Designing a minibinder against the bacterial addiction module toxin RelE

Target, RelE: MNENRKKLEVVFYCTEVGTEPVRDWLQELSKIDKKTIGEDIKTVQYGWPIGMPLIDSLSHGLWEVRSKLSDGRIARILFFMEQNMMILVHAFFKKTQKTPKMELHLARKRKRQFELN

Starting binder: MSIESLLNDDDDDDLSGWPEVIKQLEDEEEFDLALKAYKARYRRAKRRGKLTPEKEREFDALAVAFWRAFQRLEAERRAQ

Predicted complex (target, then binder):
């Protein structure tokens, strides 16, 4: 008799000046693509920790959700965990198979800034 | 038992020692190596058609262990 309840709360990283980069990035996408990403995020949100070791780990406590969008591009959403919060810190489109060093650096910086607050 | 035993490719059907190794992970480097070993074992079992429901449950239990280990290591990092 287990209800299908979410295990994590999704939270958008917020900069010190009040912007939410991942939310803003998502708003630029079509309705169908936003829905695709939302469903992929929900899969992590409701299944955690099942499947956690298979999610692309980027080390330093960062993970990645990948979503194949309507035009064939791969959206990559980086997140970290704080207690039961899934904090979405950075999003971008795949240009190479590896996550570019600059994208990782930005995500790590945001994670550290979140932890300091 | 040591993290090196998880990296041995010769016995990808036997996960019985993994919970204890995962409980004893000491830092992020060991954690990342154990995750890599988990992924390799899971993917190999899938390719070879060996992911029975019982085996999936074994992998799922290890996922819970990894999450608990992650939380412990994060708490230790913040205490420093």
């Amino acid at each position: 008799m287990n209800e299908n309840r979410k295990k994590l709360e999704v939270v958008f990283y917020c900069t010190e000046v009040g912007t939410e980069p991942v939310r803003d990035w998502l708003q630029e996408l079509s309705k169908i693509d936003k829905k695709t990403i939302g469903e992929d995020i929900k899969t992590v949100q409701y299944g955690w920790p099942i499947g956690m070791p298979l999610i692309d780990s980027l080390s330093h406590g960062l993970w990645e959700v990948r979503s194949k969008l309507s035009d064939g591009r791969i959206a990559r959403i980086l997140f970290f965990m704080e207690q039961n919060m899934m904090i979405l810190v950075h999003a971008f489109f795949k240009k190479t198979q590896k996550t570019p060093k600059m994208e990782l650096h930005l995500a790590r910086k945001r994670k550290r800034q979140f932890e300091l607050n | 038992m040591s993290i090196e035993s998880l990296l041995n490719d010769d016995d990808d059907d036997d996960l019985s020692g993994w919970p204890e190794v995962i409980k004893q992970l000491e830092d992020e480097e060991e954690f990342d190596l154990a995750l890599k070993a988990y992924k390799a074992r899971y993917r190999r079992a899938k390719r070879r058609g060996k992911l029975t429901p019982e085996k999936e449950r074994e992998f799922d239990a290890l996922a819970v262990a990894f999450w608990r280990a992650f939380q412990r290591l994060e708490a230790e990092r913040r205490a420093q």

All structures and binding outcomes here come from computation, not measurement.

1. On this prediction, A63I would make binding weaker than in the starting design. In binder helix 4, A63 rests against target P53, whereas isoleucine reaches target P49, I50 and M52. Binder L35 moves from target P53 to M52, and binder Y38 loses target P53 and L54. The branched side chain seems to gain its contacts at the expense of helix 3, and the start remains the incumbent.

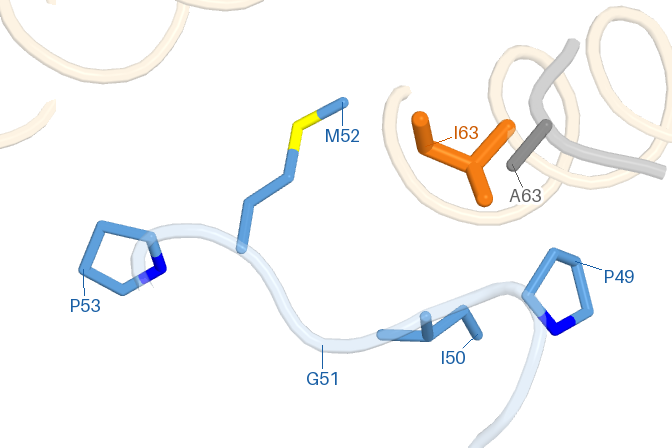
A63I beside target P49, I50, M52 and P53, with the old side chain gray, the new one orange and target residues blue. The close-ups each come from a single predicted structure, whose polar contacts are dashed; some don't hold up in repeat predictions, and the text doesn't count them.

2. E28S makes essentially no difference to predicted binding. Binder E28, in helix 3, hydrogen-bonds to the backbone of target H60, while the shorter serine finds no lasting partner. That bond apparently contributes little here. The incumbent keeps E28.

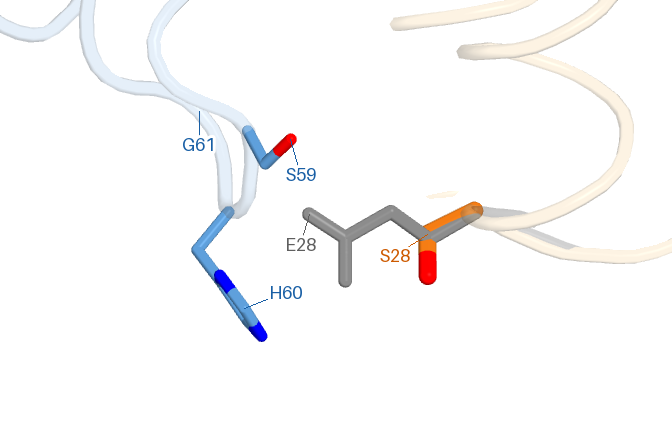
E28S near target S59, H60 and G61.

3. Following F70S, the complex shows improved predicted binding. The helix 4 phenylalanine lies against target G61 and W63; serine only grazes W63. New contacts appear elsewhere: binder E28 meets target H60, binder F66 meets target M52, and binder E74 hydrogen-bonds to the backbone of target G61. Removing the ring may let its neighbors settle closer. This design becomes the incumbent.

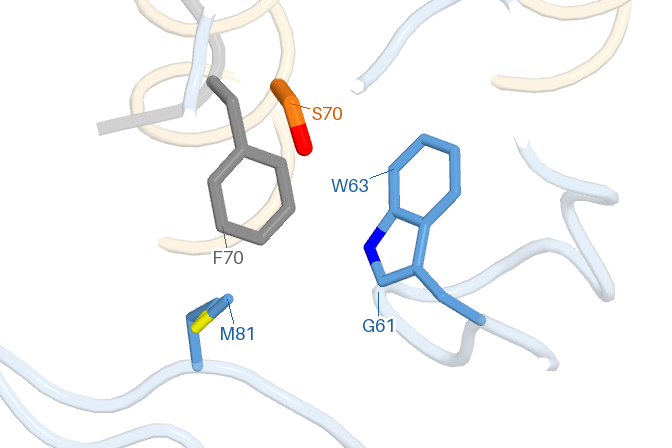
F70S with target G61, W63 and M81.

4. Next is L35W/A63M/W67F, and the result is modelled as a far tighter binder than the incumbent. In helix 3, L35 touches target P53 and W63; tryptophan covers target D56, S57 and W63 and hydrogen-bonds to D56, which a leucine side chain cannot do. In helix 4, M63 keeps target I50 and trades P53 for G51 and W63, while F67 keeps target W48 and trades P49, M52 and M81 for W63. The pose shifts, bringing binder Y38, K39 and Y42 onto target M52, though some contacts go, including binder E74's backbone hydrogen bond. Surrounding target W63 with hydrophobic side chains plausibly explains the gain, but no single change can be credited. All three carry forward.

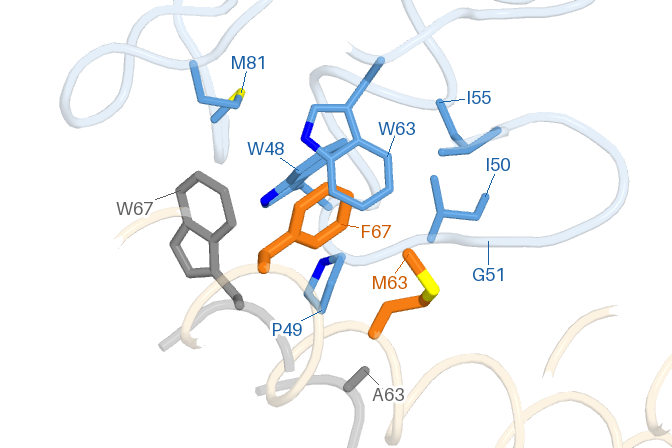
W67F and A63M among target W48, I50, G51 and W63.

5. Y42F, compared with the incumbent, is predicted to reduce affinity sharply. Binder Y42, in helix 3, lies against target M52 and P53, and the variant cannot be placed reliably on RelE. Only a hydroxyl is removed, and it has no modelled hydrogen bond to the target, so the contacts do not explain the loss. Y42 stays.

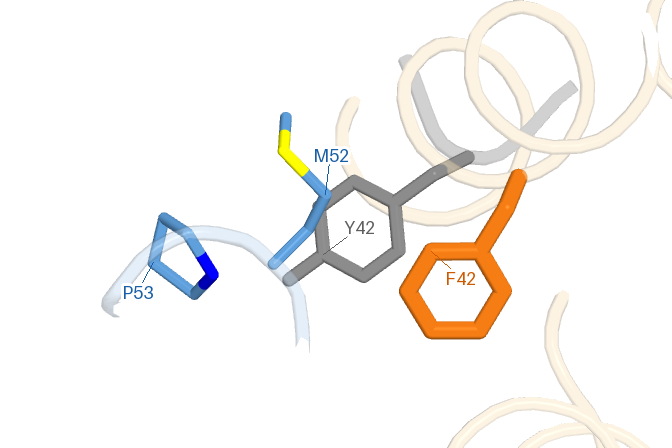
Y42F overlaid on the incumbent's pose, beside target M52 and P53.

6. On this prediction, D60K would make binding much weaker. Binder D60, in helix 4, touches target I50 and hydrogen-bonds to the backbone of target G51. The lysine variant has no dependable pose. A short carboxylate can accept a bond from a backbone NH and a long, positive lysine cannot, which may be the problem. The change is dropped.

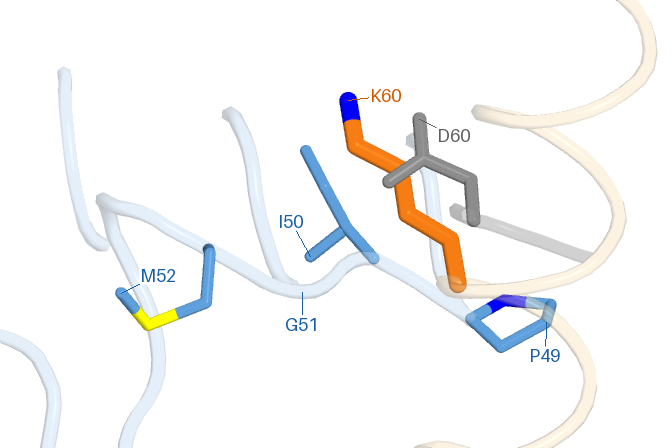
D60K overlaid on the incumbent's pose, near target P49, I50, G51 and M52.

7. W35V makes computed binding far weaker, leaving the binder's placement uncertain. Valine has neither the broad ring that spans target D56, S57 and W63 nor the ring NH to donate a bond to D56. Either loss could matter, and the incumbent keeps its tryptophan.

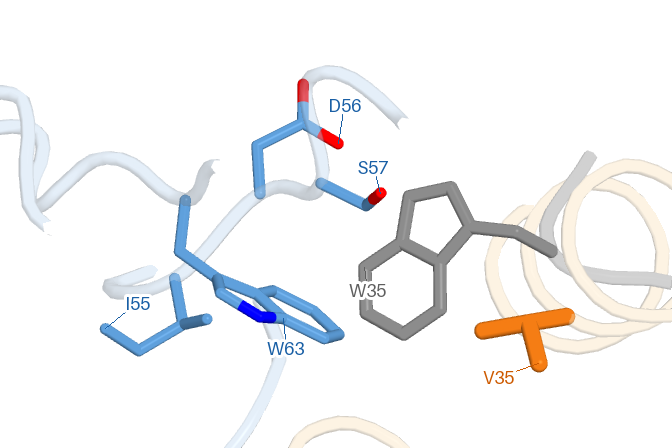
W35V superimposed on the incumbent's pose, with target D56, S57 and W63.

8. Following W35M/R68K/R77K, the complex shows severely impaired predicted binding, and no trustworthy pose emerges. In the incumbent's helix 4, R68 has no stable target contact and R77 sits near the like-charged target K111. Both lysines preserve the charge, so suspicion falls on the flexible methionine, which lacks binder W35's flat face and hydrogen bond donor. This design does not isolate it, and none of the changes is kept.

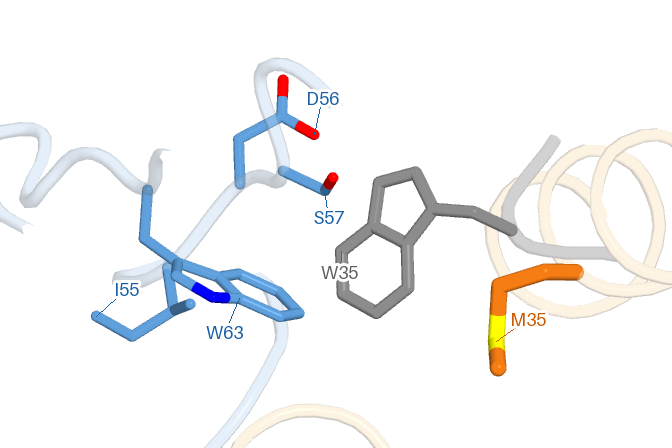
W35M overlaid on the incumbent's pose, with target D56, S57 and W63.

9. The change under evaluation is F67R, and it gives a far looser predicted binder than the incumbent. Binder F67 nestles against target W48 and W63, while the arginine variant cannot be docked with confidence. Burying a charge in this hydrophobic spot is probably costly, even though arginine can stack on tryptophan. F67 stays.

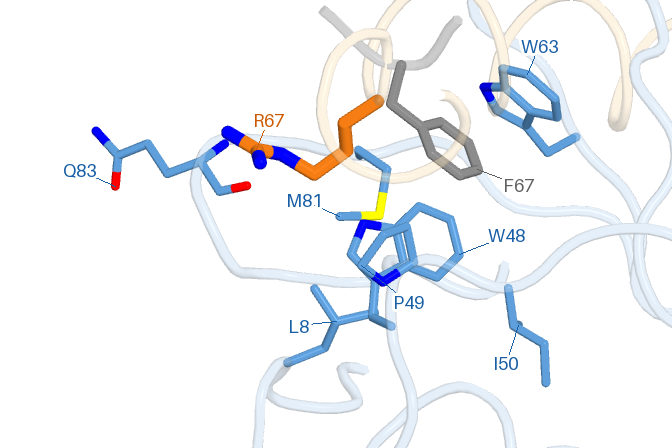
F67R superimposed on the incumbent's pose, among target W48, W63 and M81.

10. Y42V, compared with the incumbent, is predicted to roughly preserve affinity. Valine holds on to target M52 and gives up P53. Neither the ring nor the hydroxyl therefore seems essential at binder position 42, which leaves the phenylalanine result unexplained. With no clear gain, the incumbent stands.

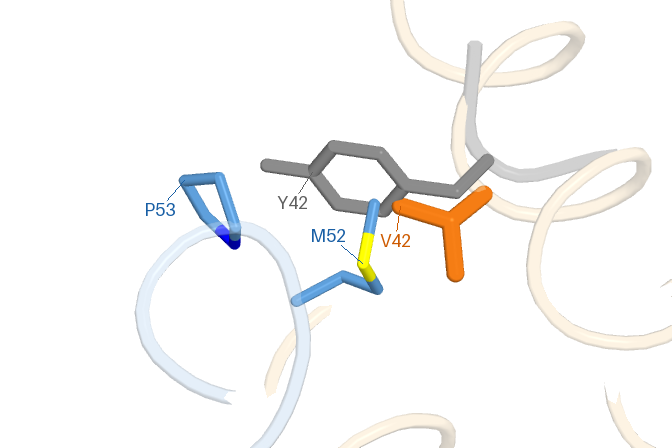
Y42V beside target M52 and P53.

11. On this prediction, M63W/F67Y/R78N would make binding much weaker. The new binder tryptophan keeps methionine's partners and adds target W48, P49 and I55, and binder Y67 adds target M81. Farther along helix 4, N78 loses arginine's contact with target E115, and binder R77 no longer neighbors target K111. Crowding or a buried hydroxyl might outweigh the extra packing, but the contacts do not settle the cause. The design is set aside.

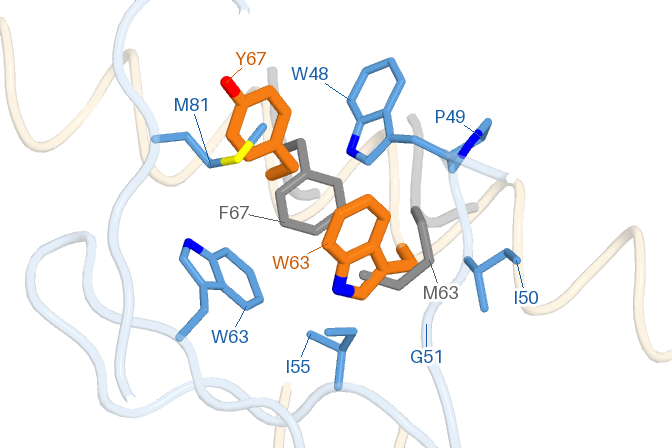
M63W and F67Y among target W48, P49, I50, I55, W63 and M81.

12. R78Q leaves expected binding about the same. Binder R78 leans on target E115, which glutamine only brushes. Neither that contact nor the positive charge appears to matter much, and the incumbent is retained.

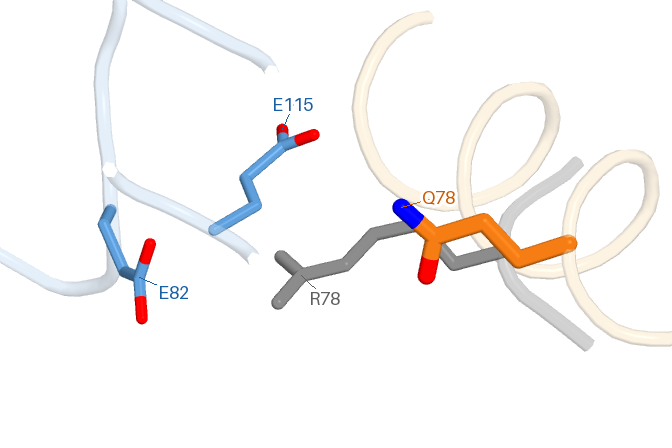
R78Q near target E82 and E115.

13. Following E28I/F31Y/R78K, the complex shows impaired predicted binding. Binder I28 still touches target H60 but loses the backbone hydrogen bond. Also in helix 3, F31 lies against target W63, whereas tyrosine contacts and hydrogen-bonds to target S57. Binder K78 forms a salt bridge with target E115 but approaches the positive K111. Binder E74 leaves target G61, and like-charge pairings at binder E74 and R77 disappear. Lost packing on target W63 may outweigh the new polar bonds, though the changes cannot be separated. None carries forward.

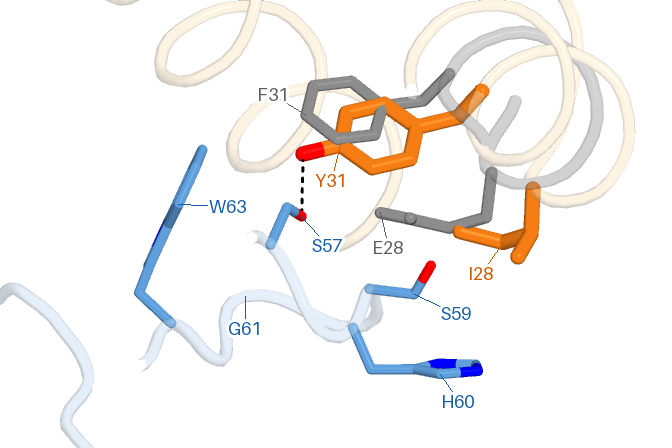
E28I and F31Y with target S57, H60 and W63.

14. Here the design is W35T/S70G/E74T, predicted to be a far looser binder than the incumbent and lacking a reliable pose. Threonine is probably too small to replace binder W35 across target D56, S57 and W63. Binder S70 hardly contacts the target, but glycine could destabilize its helix. Binder E74 lies against target H60 and G61 and forms a salt bridge with K111, which threonine cannot reproduce. Any of these could contribute, and the incumbent stays.

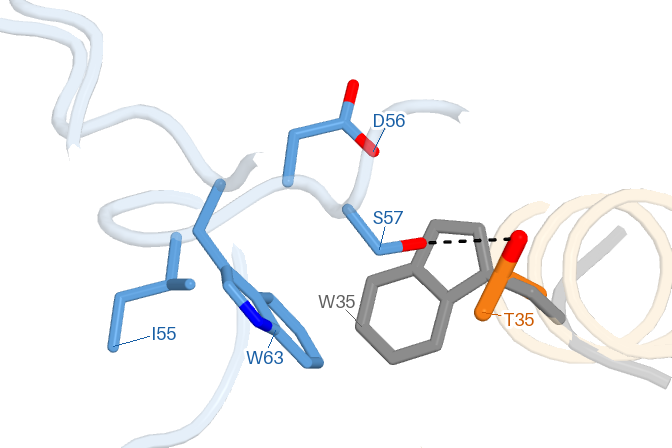
W35T near target I55, D56, S57 and W63.

15. D32S, compared with the incumbent, is predicted to reduce affinity greatly. Binder D32, in helix 3, hydrogen-bonds to target S59, and with serine no convincing binding mode is found. Serine may be too short, or too weak an acceptor without the charge, to maintain that bond. D32 is kept.

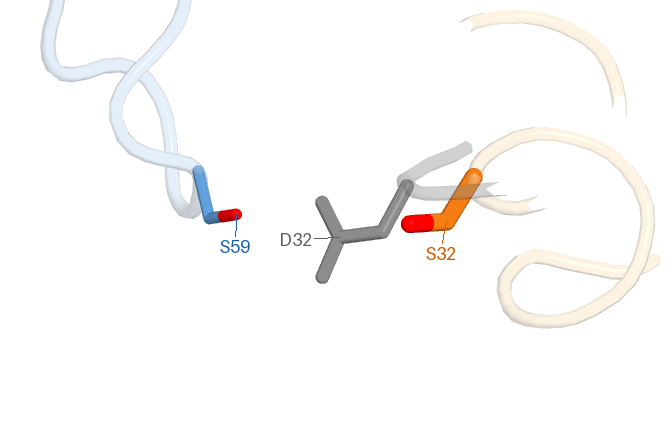
D32S overlaid on the incumbent's pose, beside target S59.

16. On this prediction, W35Y/D60N/S70H would make binding far weaker, with the pose left unresolved. Tyrosine may miss binder W35's bond to target D56, asparagine may weaken binder D60's bond to target G51, and histidine restores bulk where removing a ring helped earlier. Their shares of the loss are unknown, and none is adopted.

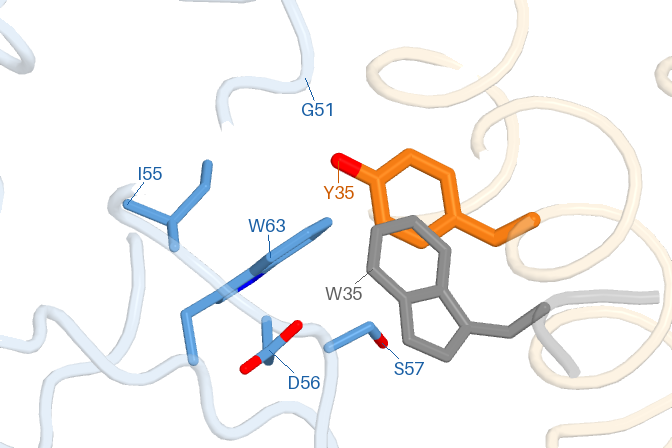
W35Y with target D56, S57 and W63.

The best design overall is design 4, which carries L35W/A63M/W67F/F70S and is predicted to bind far more tightly than the start.

Final binder: MSIESLLNDDDDDDLSGWPEVIKQLEDEEEFDLAWKAYKARYRRAKRRGKLTPEKEREFDALMVAFFRASQRLEAERRAQ

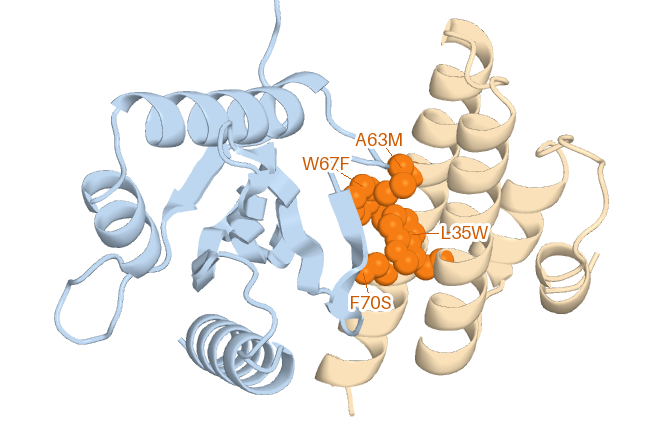
The whole final complex, with RelE pale blue, the binder pale orange and side chains that differ from the start as orange spheres.

The predictions favor a hydrophobic cluster around target W63, built from binder F31, W35, M63 and F67 and extending to target W48 and I50. On the binder, that means tryptophan at 35, which also bonds to target D56, a flexible methionine at 63 and an uncharged aromatic ring at 67, although those three were gained only as a set. They also favor aspartates at binder positions 32 and 60, bonding to target S59 and the G51 backbone, and a small serine at 70.

The binder tolerates E28S, Y42V and R78Q individually, so not every modelled contact is needed. The predictions argue against shrinking W35, placing positive charge at 60 or 67, shortening D32, or using phenylalanine at 42 or 70. Isoleucine at 63 fares worse in the starting design, and tryptophan there belongs to a combination with much weaker predicted binding despite its wider contacts, so avoid adding bulk merely to touch more of RelE.